Mutational analysis of a nanobody designed against a Chloroflexota nucleotidyl transferase domain

The target was a polymerase nucleotidyl transferase domain-containing protein from unclassified Chloroflexota.

Target sequence, possibly a single domain: MIGSKAVRQILYSLRKEAEQVLGKNLVDIFLFGSYAREDFTAESDIDILIVVNKSLTREEKNKMSCIISALSLENEVVIAYVIYKKEFFDNVGTPLILNVKEEGVKG

Starting nanobody, numbered sequentially: QVQLQESGGGLVQAGSSLRLACAATGSSIRNAILGWYRQAPGKQRGMVAIIGVGNVTLYADSVKGRFTISRDNAKNTVYLQMNSLKPEDTATYYCHADDLKRYGDIYRHIIYWGQGTQVTVSS

Backbone model:
Amino acid sequence: MIGSKAVRQILYSLRKEAEQVLGKNLVDIFLFGSYAREDFTAESDIDILIVVNKSLTREEKNKMSCIISALSLENEVVIAYVIYKKEFFDNVGTPLILNVKEEGVKG
Amino acid sequence: QVQLQESGGGLVQAGSSLRLACAATGSSIRNAILGWYRQAPGKQRGMVAIIGVGNVTLYADSVKGRFTISRDNAKNTVYLQMNSLKPEDTATYYCHADDLKRYGDIYRHIIYWGQGTQVTVSS
């Protein structure tokens, strides 16, 4: 089980790698769920929302999945993630989006 | 369930080459993210190379230009070609498979590990 400091380092690493892959297409990365609320357990996923300007190409999706796979393996945690366009994030009130806006932590 | 078995490790001199293989059974690896990690005594596991769908690759800086990961989906096997080996490459090398699952809009990583194969590089 990792603590809040290690999760923050994972988010930092993810943002750096994502900026290299996505460039200006990357808008924000949010932590949400139990790690954002600080009520996580050893079995909790690290829940991440990645916000982008435009839909990812197949190559971008594949590179992002490899980066996140590497972080998950290196830190021995399960990472669960969602990628939404900024227009959708800003204008649609799904339960996930509402939770991110209420409790989300920018990475 | 995926089971992974590494082979190809051994004791070699610095500057030599080795090819590791990791054979999978139980399920196809065609759409998995595959890779190699290594662990030297007293150190944490470190990423060596990852190959994803579409043959996207990611390498640790310490091995770029010397190591090449590849996959053979017909043989259900991932390979690591290790050239110009150095004593600091000495480690147990573990194969892994990440069977990335989708639940609605959410992607989750499901990880399987091999048993490990020893690589020892002498001066």

All structures and effects on binding were computed predictions, not measurements.

The first round tested L100F+Y107W in the nanobody's CDR3 and was predicted to be harmful. Phe100 made firmer contact with target Ser65 than leucine had, while Trp107 retained tyrosine's backbone hydrogen bond and contact with target Tyr81. These modest changes did not explain the decline, and the starting sequence remained the working design.

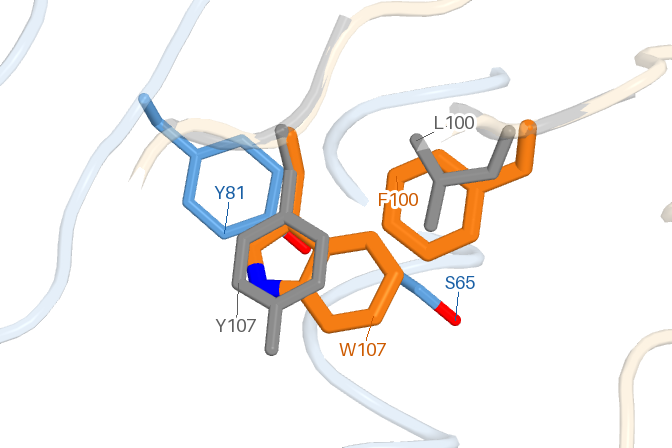
Y107W and L100F near target Ser65 and Tyr81, with old side chains gray, new ones orange and target residues blue. The close-ups each come from a single predicted structure, whose polar contacts are dashed; the description keeps to bonds found in a majority of the models.

V56S+H96F, in CDR2 and CDR3, was predicted to be harmful. Val56 had rested against target Asn62 and Lys63, which the smaller, polar serine only grazed, and binder Val53 lost its backbone hydrogen bond to Asn62. Phe96 kept histidine's contact with target Leu73. A loosened CDR2 was a plausible cause, although neither mutation was isolated.

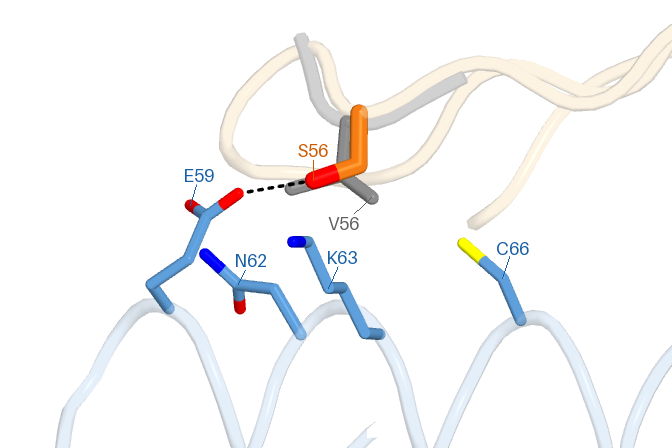
V56S beside target Glu59, Asn62, Lys63 and Cys66.

Round 3 combined G54L+Y107N, with a harmful predicted effect. In CDR2, Leu54 reached target Arg58 and Asn62, where glycine had made little contact. Asn107 kept the backbone pairing with target Tyr81 and added a hydrogen bond to its main chain. The added contacts left the result unexplained.

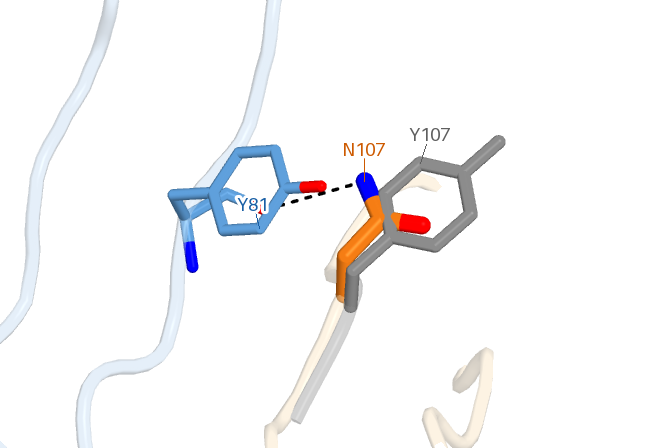
Y107N beside target Tyr81.

L58I+R108A was predicted to be very harmful and yielded no reliable complex. Leu58 in CDR2 had only brushed target Cys66, whereas Arg108 in CDR3 had formed a salt bridge with target Asp45 and lain against Val78 and Ala80. Alanine has neither the charge nor the reach for that role, making it the likelier cause.

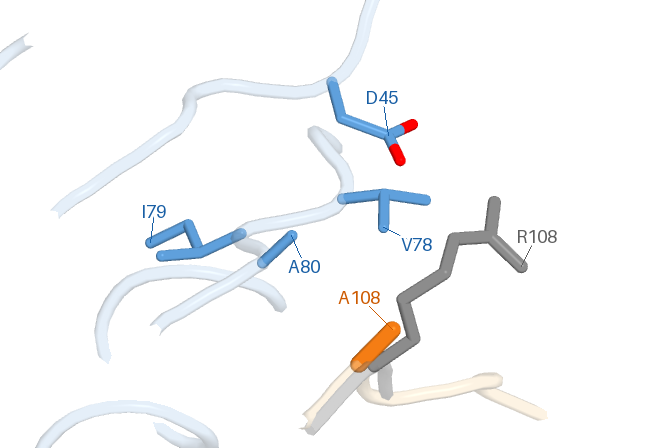
R108A with target Asp45, Val78, Ile79 and Ala80.

In round 5, A32F+H109Y was predicted to be helpful and became the working design. Tyr109 kept histidine's contacts with target Ile68, Ser69 and Tyr81, gave up Ile79, and formed hydrogen bonds to the helix backbone at Ser65 and Ser69. Position 32 in CDR1 made no consistent contact before or after. Tyrosine's longer reach may have helped, but an indirect contribution from Phe32 could not be excluded.

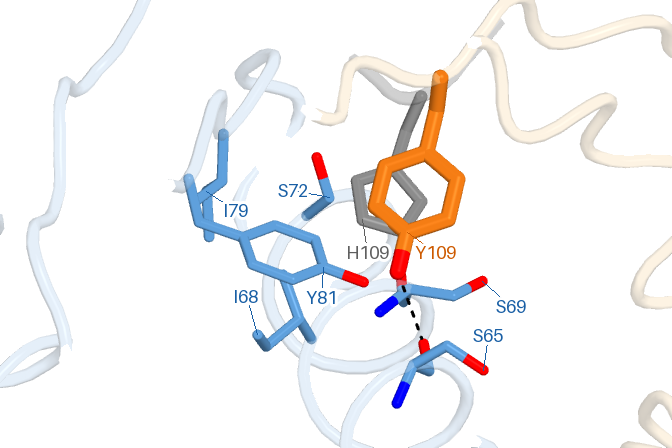
H109Y among target Ser65, Ile68, Ser69, Ser72, Ile79 and Tyr81.

G52W+D98L was predicted to be strongly harmful, and the complex could not be modelled with confidence. Gly52 in CDR2 had lain close to target Cys66, possibly leaving no room for tryptophan. In CDR3, leucine could not reproduce the hydrogen bond from Asp98 to target Ser69. Either change could have been responsible.

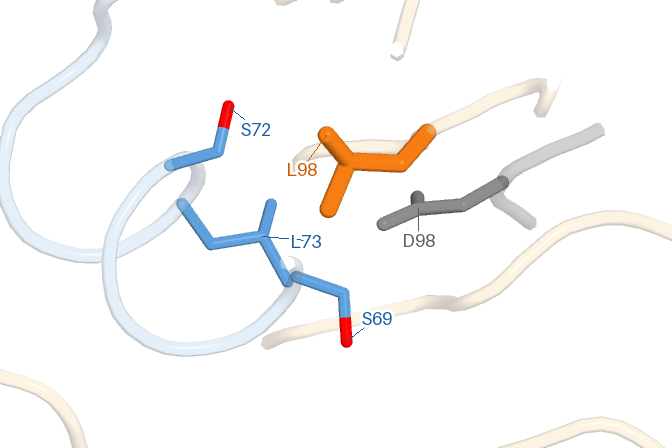
D98L near target Ser69, Ser72 and Leu73.

The next pair, V53I+Y109R, was predicted to be harmful. Ile53 preserved valine's interactions with target Asn62. Arg109 exchanged tyrosine's contacts for ones on a target strand, touching Val78 and hydrogen bonding to the Ile79 backbone. Binder Arg108 lost its own contact with Val78, suggesting that the adjacent arginines may have competed.

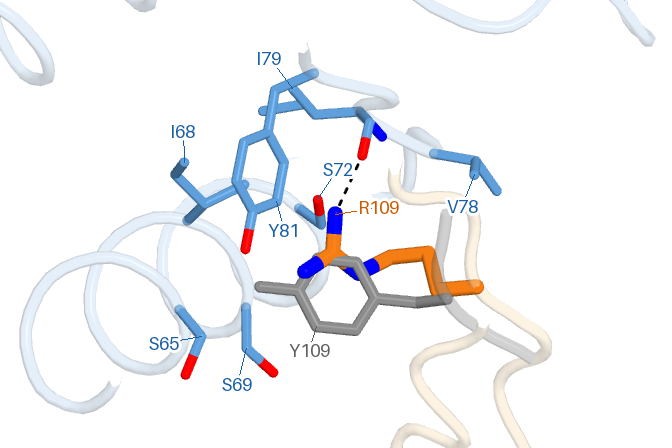
Y109R among target Ser65, Ile68, Ser69, Ser72, Val78, Ile79 and Tyr81.

Round 8 introduced Y109P alone, which was predicted to be helpful and was carried forward. Proline gave up tyrosine's hydrogen bonds and settled against target Val78, while binder Ile106 gained contact with target Leu96. Those hydrogen bonds were therefore dispensable in the model. Proline's constrained backbone may have held CDR3 in a shape suited to this hydrophobic surface.

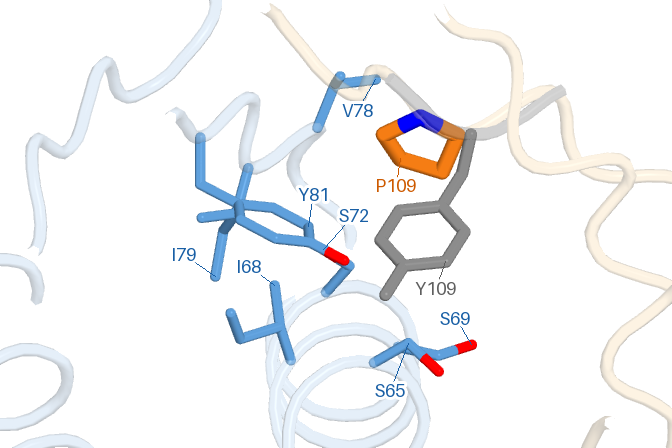
Y109P among target Ser65, Ile68, Ser69, Ser72, Val78, Ile79 and Tyr81.

For G52D+I106V, the predicted effect was very harmful, with no dependable binding arrangement. Aspartate placed a charge where glycine had approached target Cys66, and valine shortened the side chain that had reached target Leu96. A second setback involving Gly52 suggested limited space there, without clearing Val106.

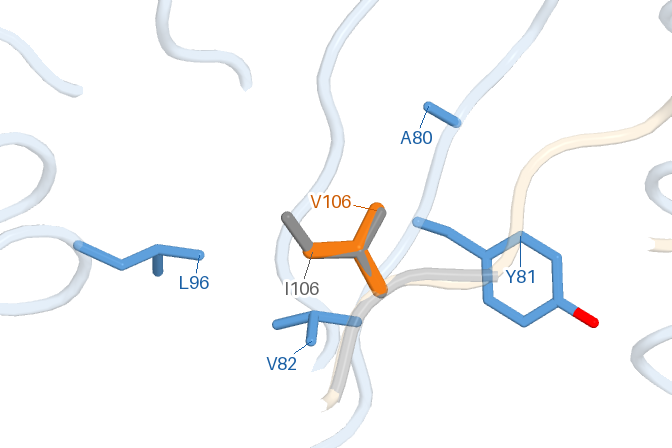
I106V near target Ala80, Tyr81, Val82 and Leu96.

D105Q+Y107F, both in CDR3, was predicted to be markedly harmful. Gln105 retained aspartate's hydrogen bond and contact with target Tyr84, and Phe107 remained paired with target Tyr81. The pair removed a negative charge and a hydroxyl group, but the contacts did not account for so large a decline.

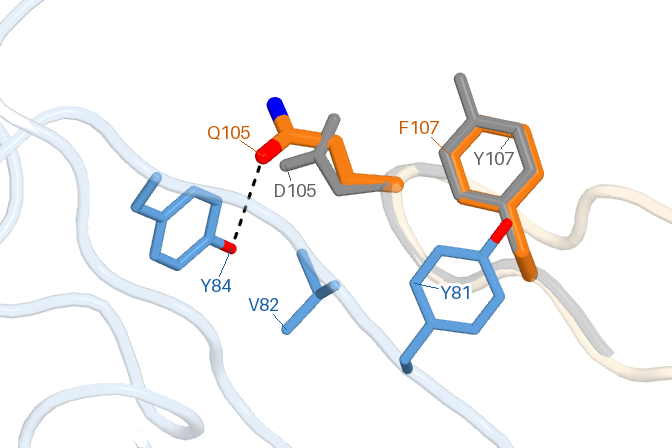
Y107F and D105Q beside target Tyr81, Val82 and Tyr84.

In round 11, D98T+R108S was predicted to be harmful. Thr98 lost the hydrogen bond to target Ser69, and Ser108 lost the salt bridge, only skimming target Asp45 and Ala80. Binder Ile33 also lost contact with target Cys66. Both replacements were polar, but apparently could not stand in for the charged originals.

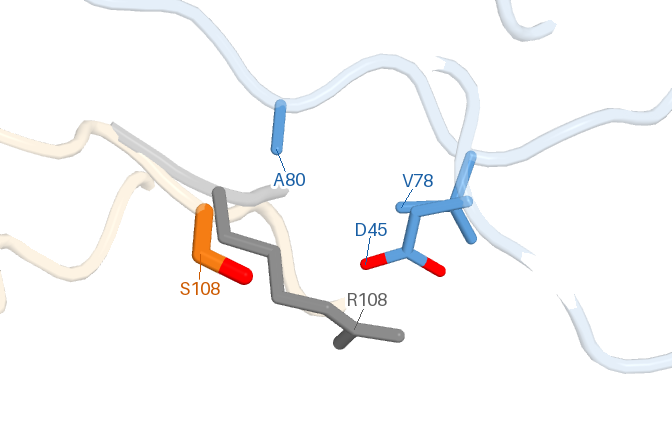
R108S near target Asp45, Val78 and Ala80.

Y107L+I111G was predicted to be helpful and replaced the working design. Leu107 maintained the backbone pairing and contact with target Tyr81, so an aromatic ring was not required. Gly111 in CDR3 gave up isoleucine's contact with target Leu73. In the framework, Met47 gained a backbone hydrogen bond to target Glu74 as Tyr37 lost contact with it. The smaller residues may have let the nanobody reseat itself, although their contributions were not separated.

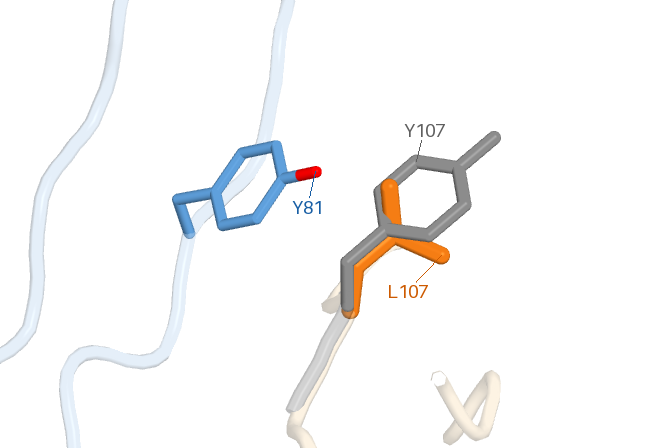
Y107L beside target Tyr81.

L58V+L107I followed and was predicted to be harmful. Val58 still grazed target Cys66 but no longer Ile67, and Ile107 stayed paired with target Tyr81. The binder lost the Met47 hydrogen bond to target Glu74 and the Leu100 contact with Tyr81. This round alone could not assign the cost.

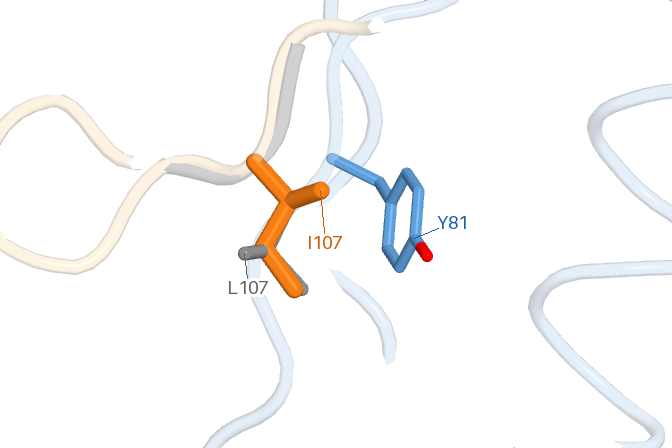
L107I beside target Tyr81.

The single mutation L107E was predicted to be very harmful and left no credible complex. Although the hydrogen bond from position 107 to target Tyr81 used the backbone, the side chain evidently mattered. A negative charge was probably a poor substitute for leucine against that aromatic residue.

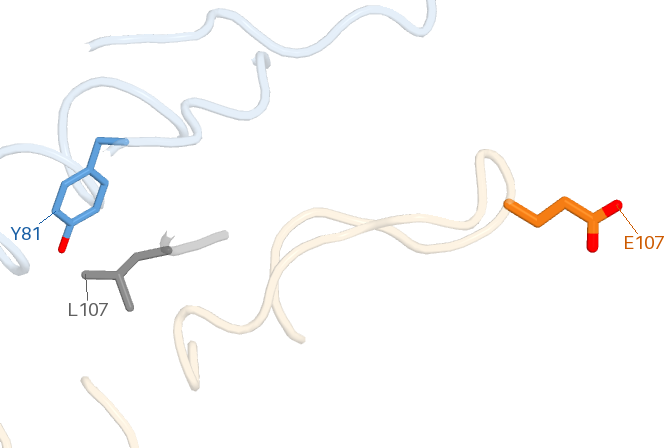
L107E beside target Tyr81, overlaid on the working design's pose.

Round 15 tested L107I alone, which was predicted to be harmless but offered no gain, so leucine was retained. Isoleucine preserved the interactions with target Tyr81, and binder Leu58 gained contact with target Cys66. The Met47 and Leu100 interactions vanished as in round 13, suggesting that the earlier decline came instead from L58V, alone or in combination.

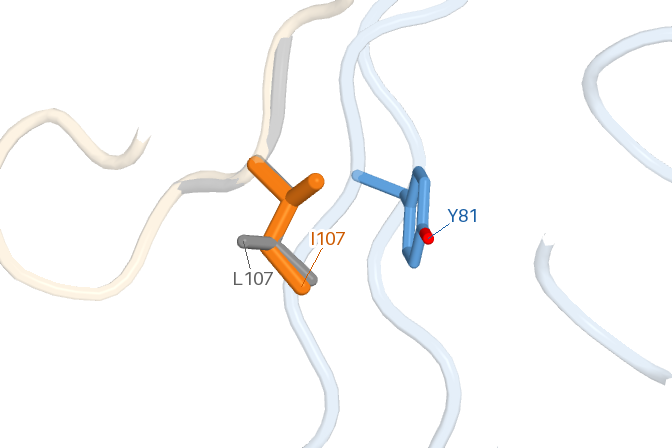
L107I on its own, beside target Tyr81.

R108T was predicted to be strongly harmful. Threonine kept contact with target Ala80 but lost Val78 and the salt bridge to Asp45. This isolated change supported the inference from the alanine and serine variants that the site favored a long, positively charged side chain.

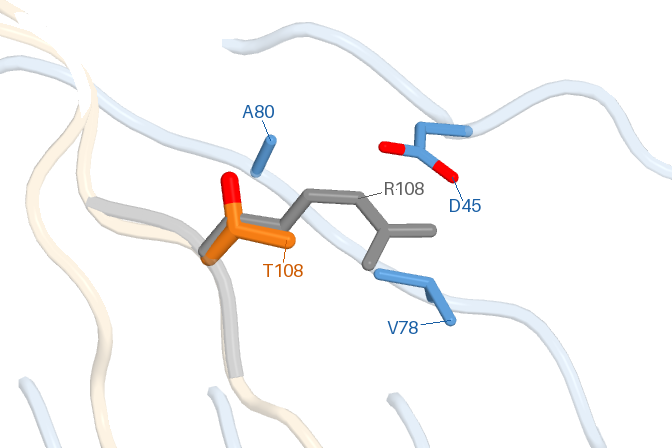
R108T near target Asp45, Val78 and Ala80.

The predicted effect of H96W was very harmful. Tryptophan kept histidine's contact with target Leu73 and added Ser69, but binder Met47 lost its hydrogen bond to target Glu74 and Pro109 left target Val78. The larger ring may have disturbed the fit, consistent with the decline in the pair containing Phe96.

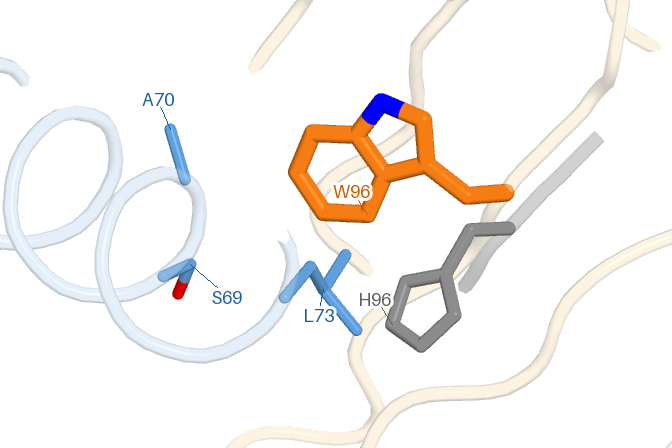
H96W beside target Ser69, Ala70 and Leu73.

I33S+G52Q was predicted to be severely harmful, again with no trustworthy complex. Ile33 in CDR1 had covered target Ser65, Cys66 and Ser69, a surface that serine was probably too small to span. Glutamine added bulk beside Cys66. All Gly52 replacements fared badly, although each had an accompanying mutation.

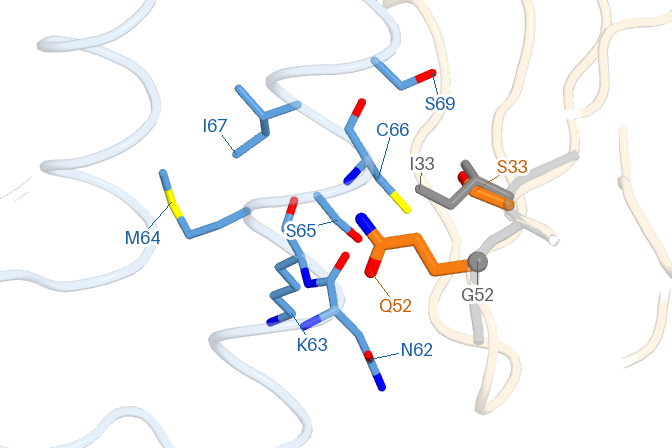
G52Q and I33S along target Asn62 to Ile67 and Ser69, overlaid on the working design's pose.

The best design came from round 12 and carried A32F+Y107L+H109P+I111G relative to the start. It was predicted to bind far better, with moderate confidence in the modelled interface.

Final sequence: QVQLQESGGGLVQAGSSLRLACAATGSSIRNFILGWYRQAPGKQRGMVAIIGVGNVTLYADSVKGRFTISRDNAKNTVYLQMNSLKPEDTATYYCHADDLKRYGDILRPIGYWGQGTQVTVSS

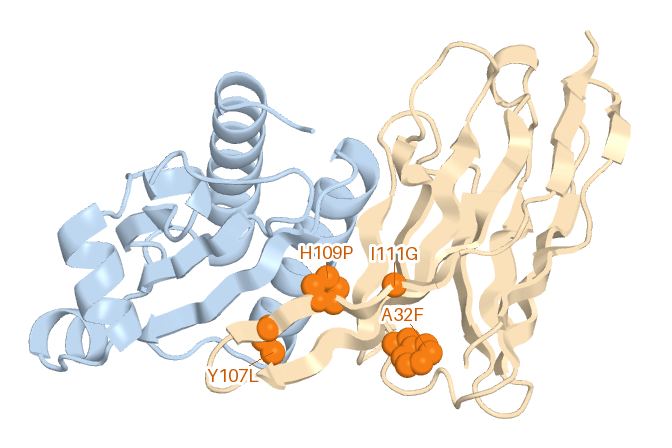
The final complex, with the target pale blue, the nanobody pale orange and side chains differing from the start as orange spheres.

Overall, the predictions favored a CDR3 running along the target's Val78 to Tyr84 strand. Arginine at binder position 108 supplied the salt bridge to target Asp45, leucine or isoleucine at 107 suited target Tyr81, and proline at 109 met target Val78. Binder Ile106 against target Ala80 and Leu96, and Asp105 against Tyr84, completed this side, although both were changed only in pairs.

On the target's helical face, the favored design kept hydrophobic Ile33 and Val56 over the Asn62 to Ser69 stretch, Gly52 beside Cys66, Asp98 hydrogen bonded to Ser69, and His96 against Leu73. The predictions argued most directly against glutamate at binder position 107, a short neutral residue at 108 and tryptophan at 96, and more tentatively against any side chain at 52. Additional contacts did not by themselves improve predicted binding.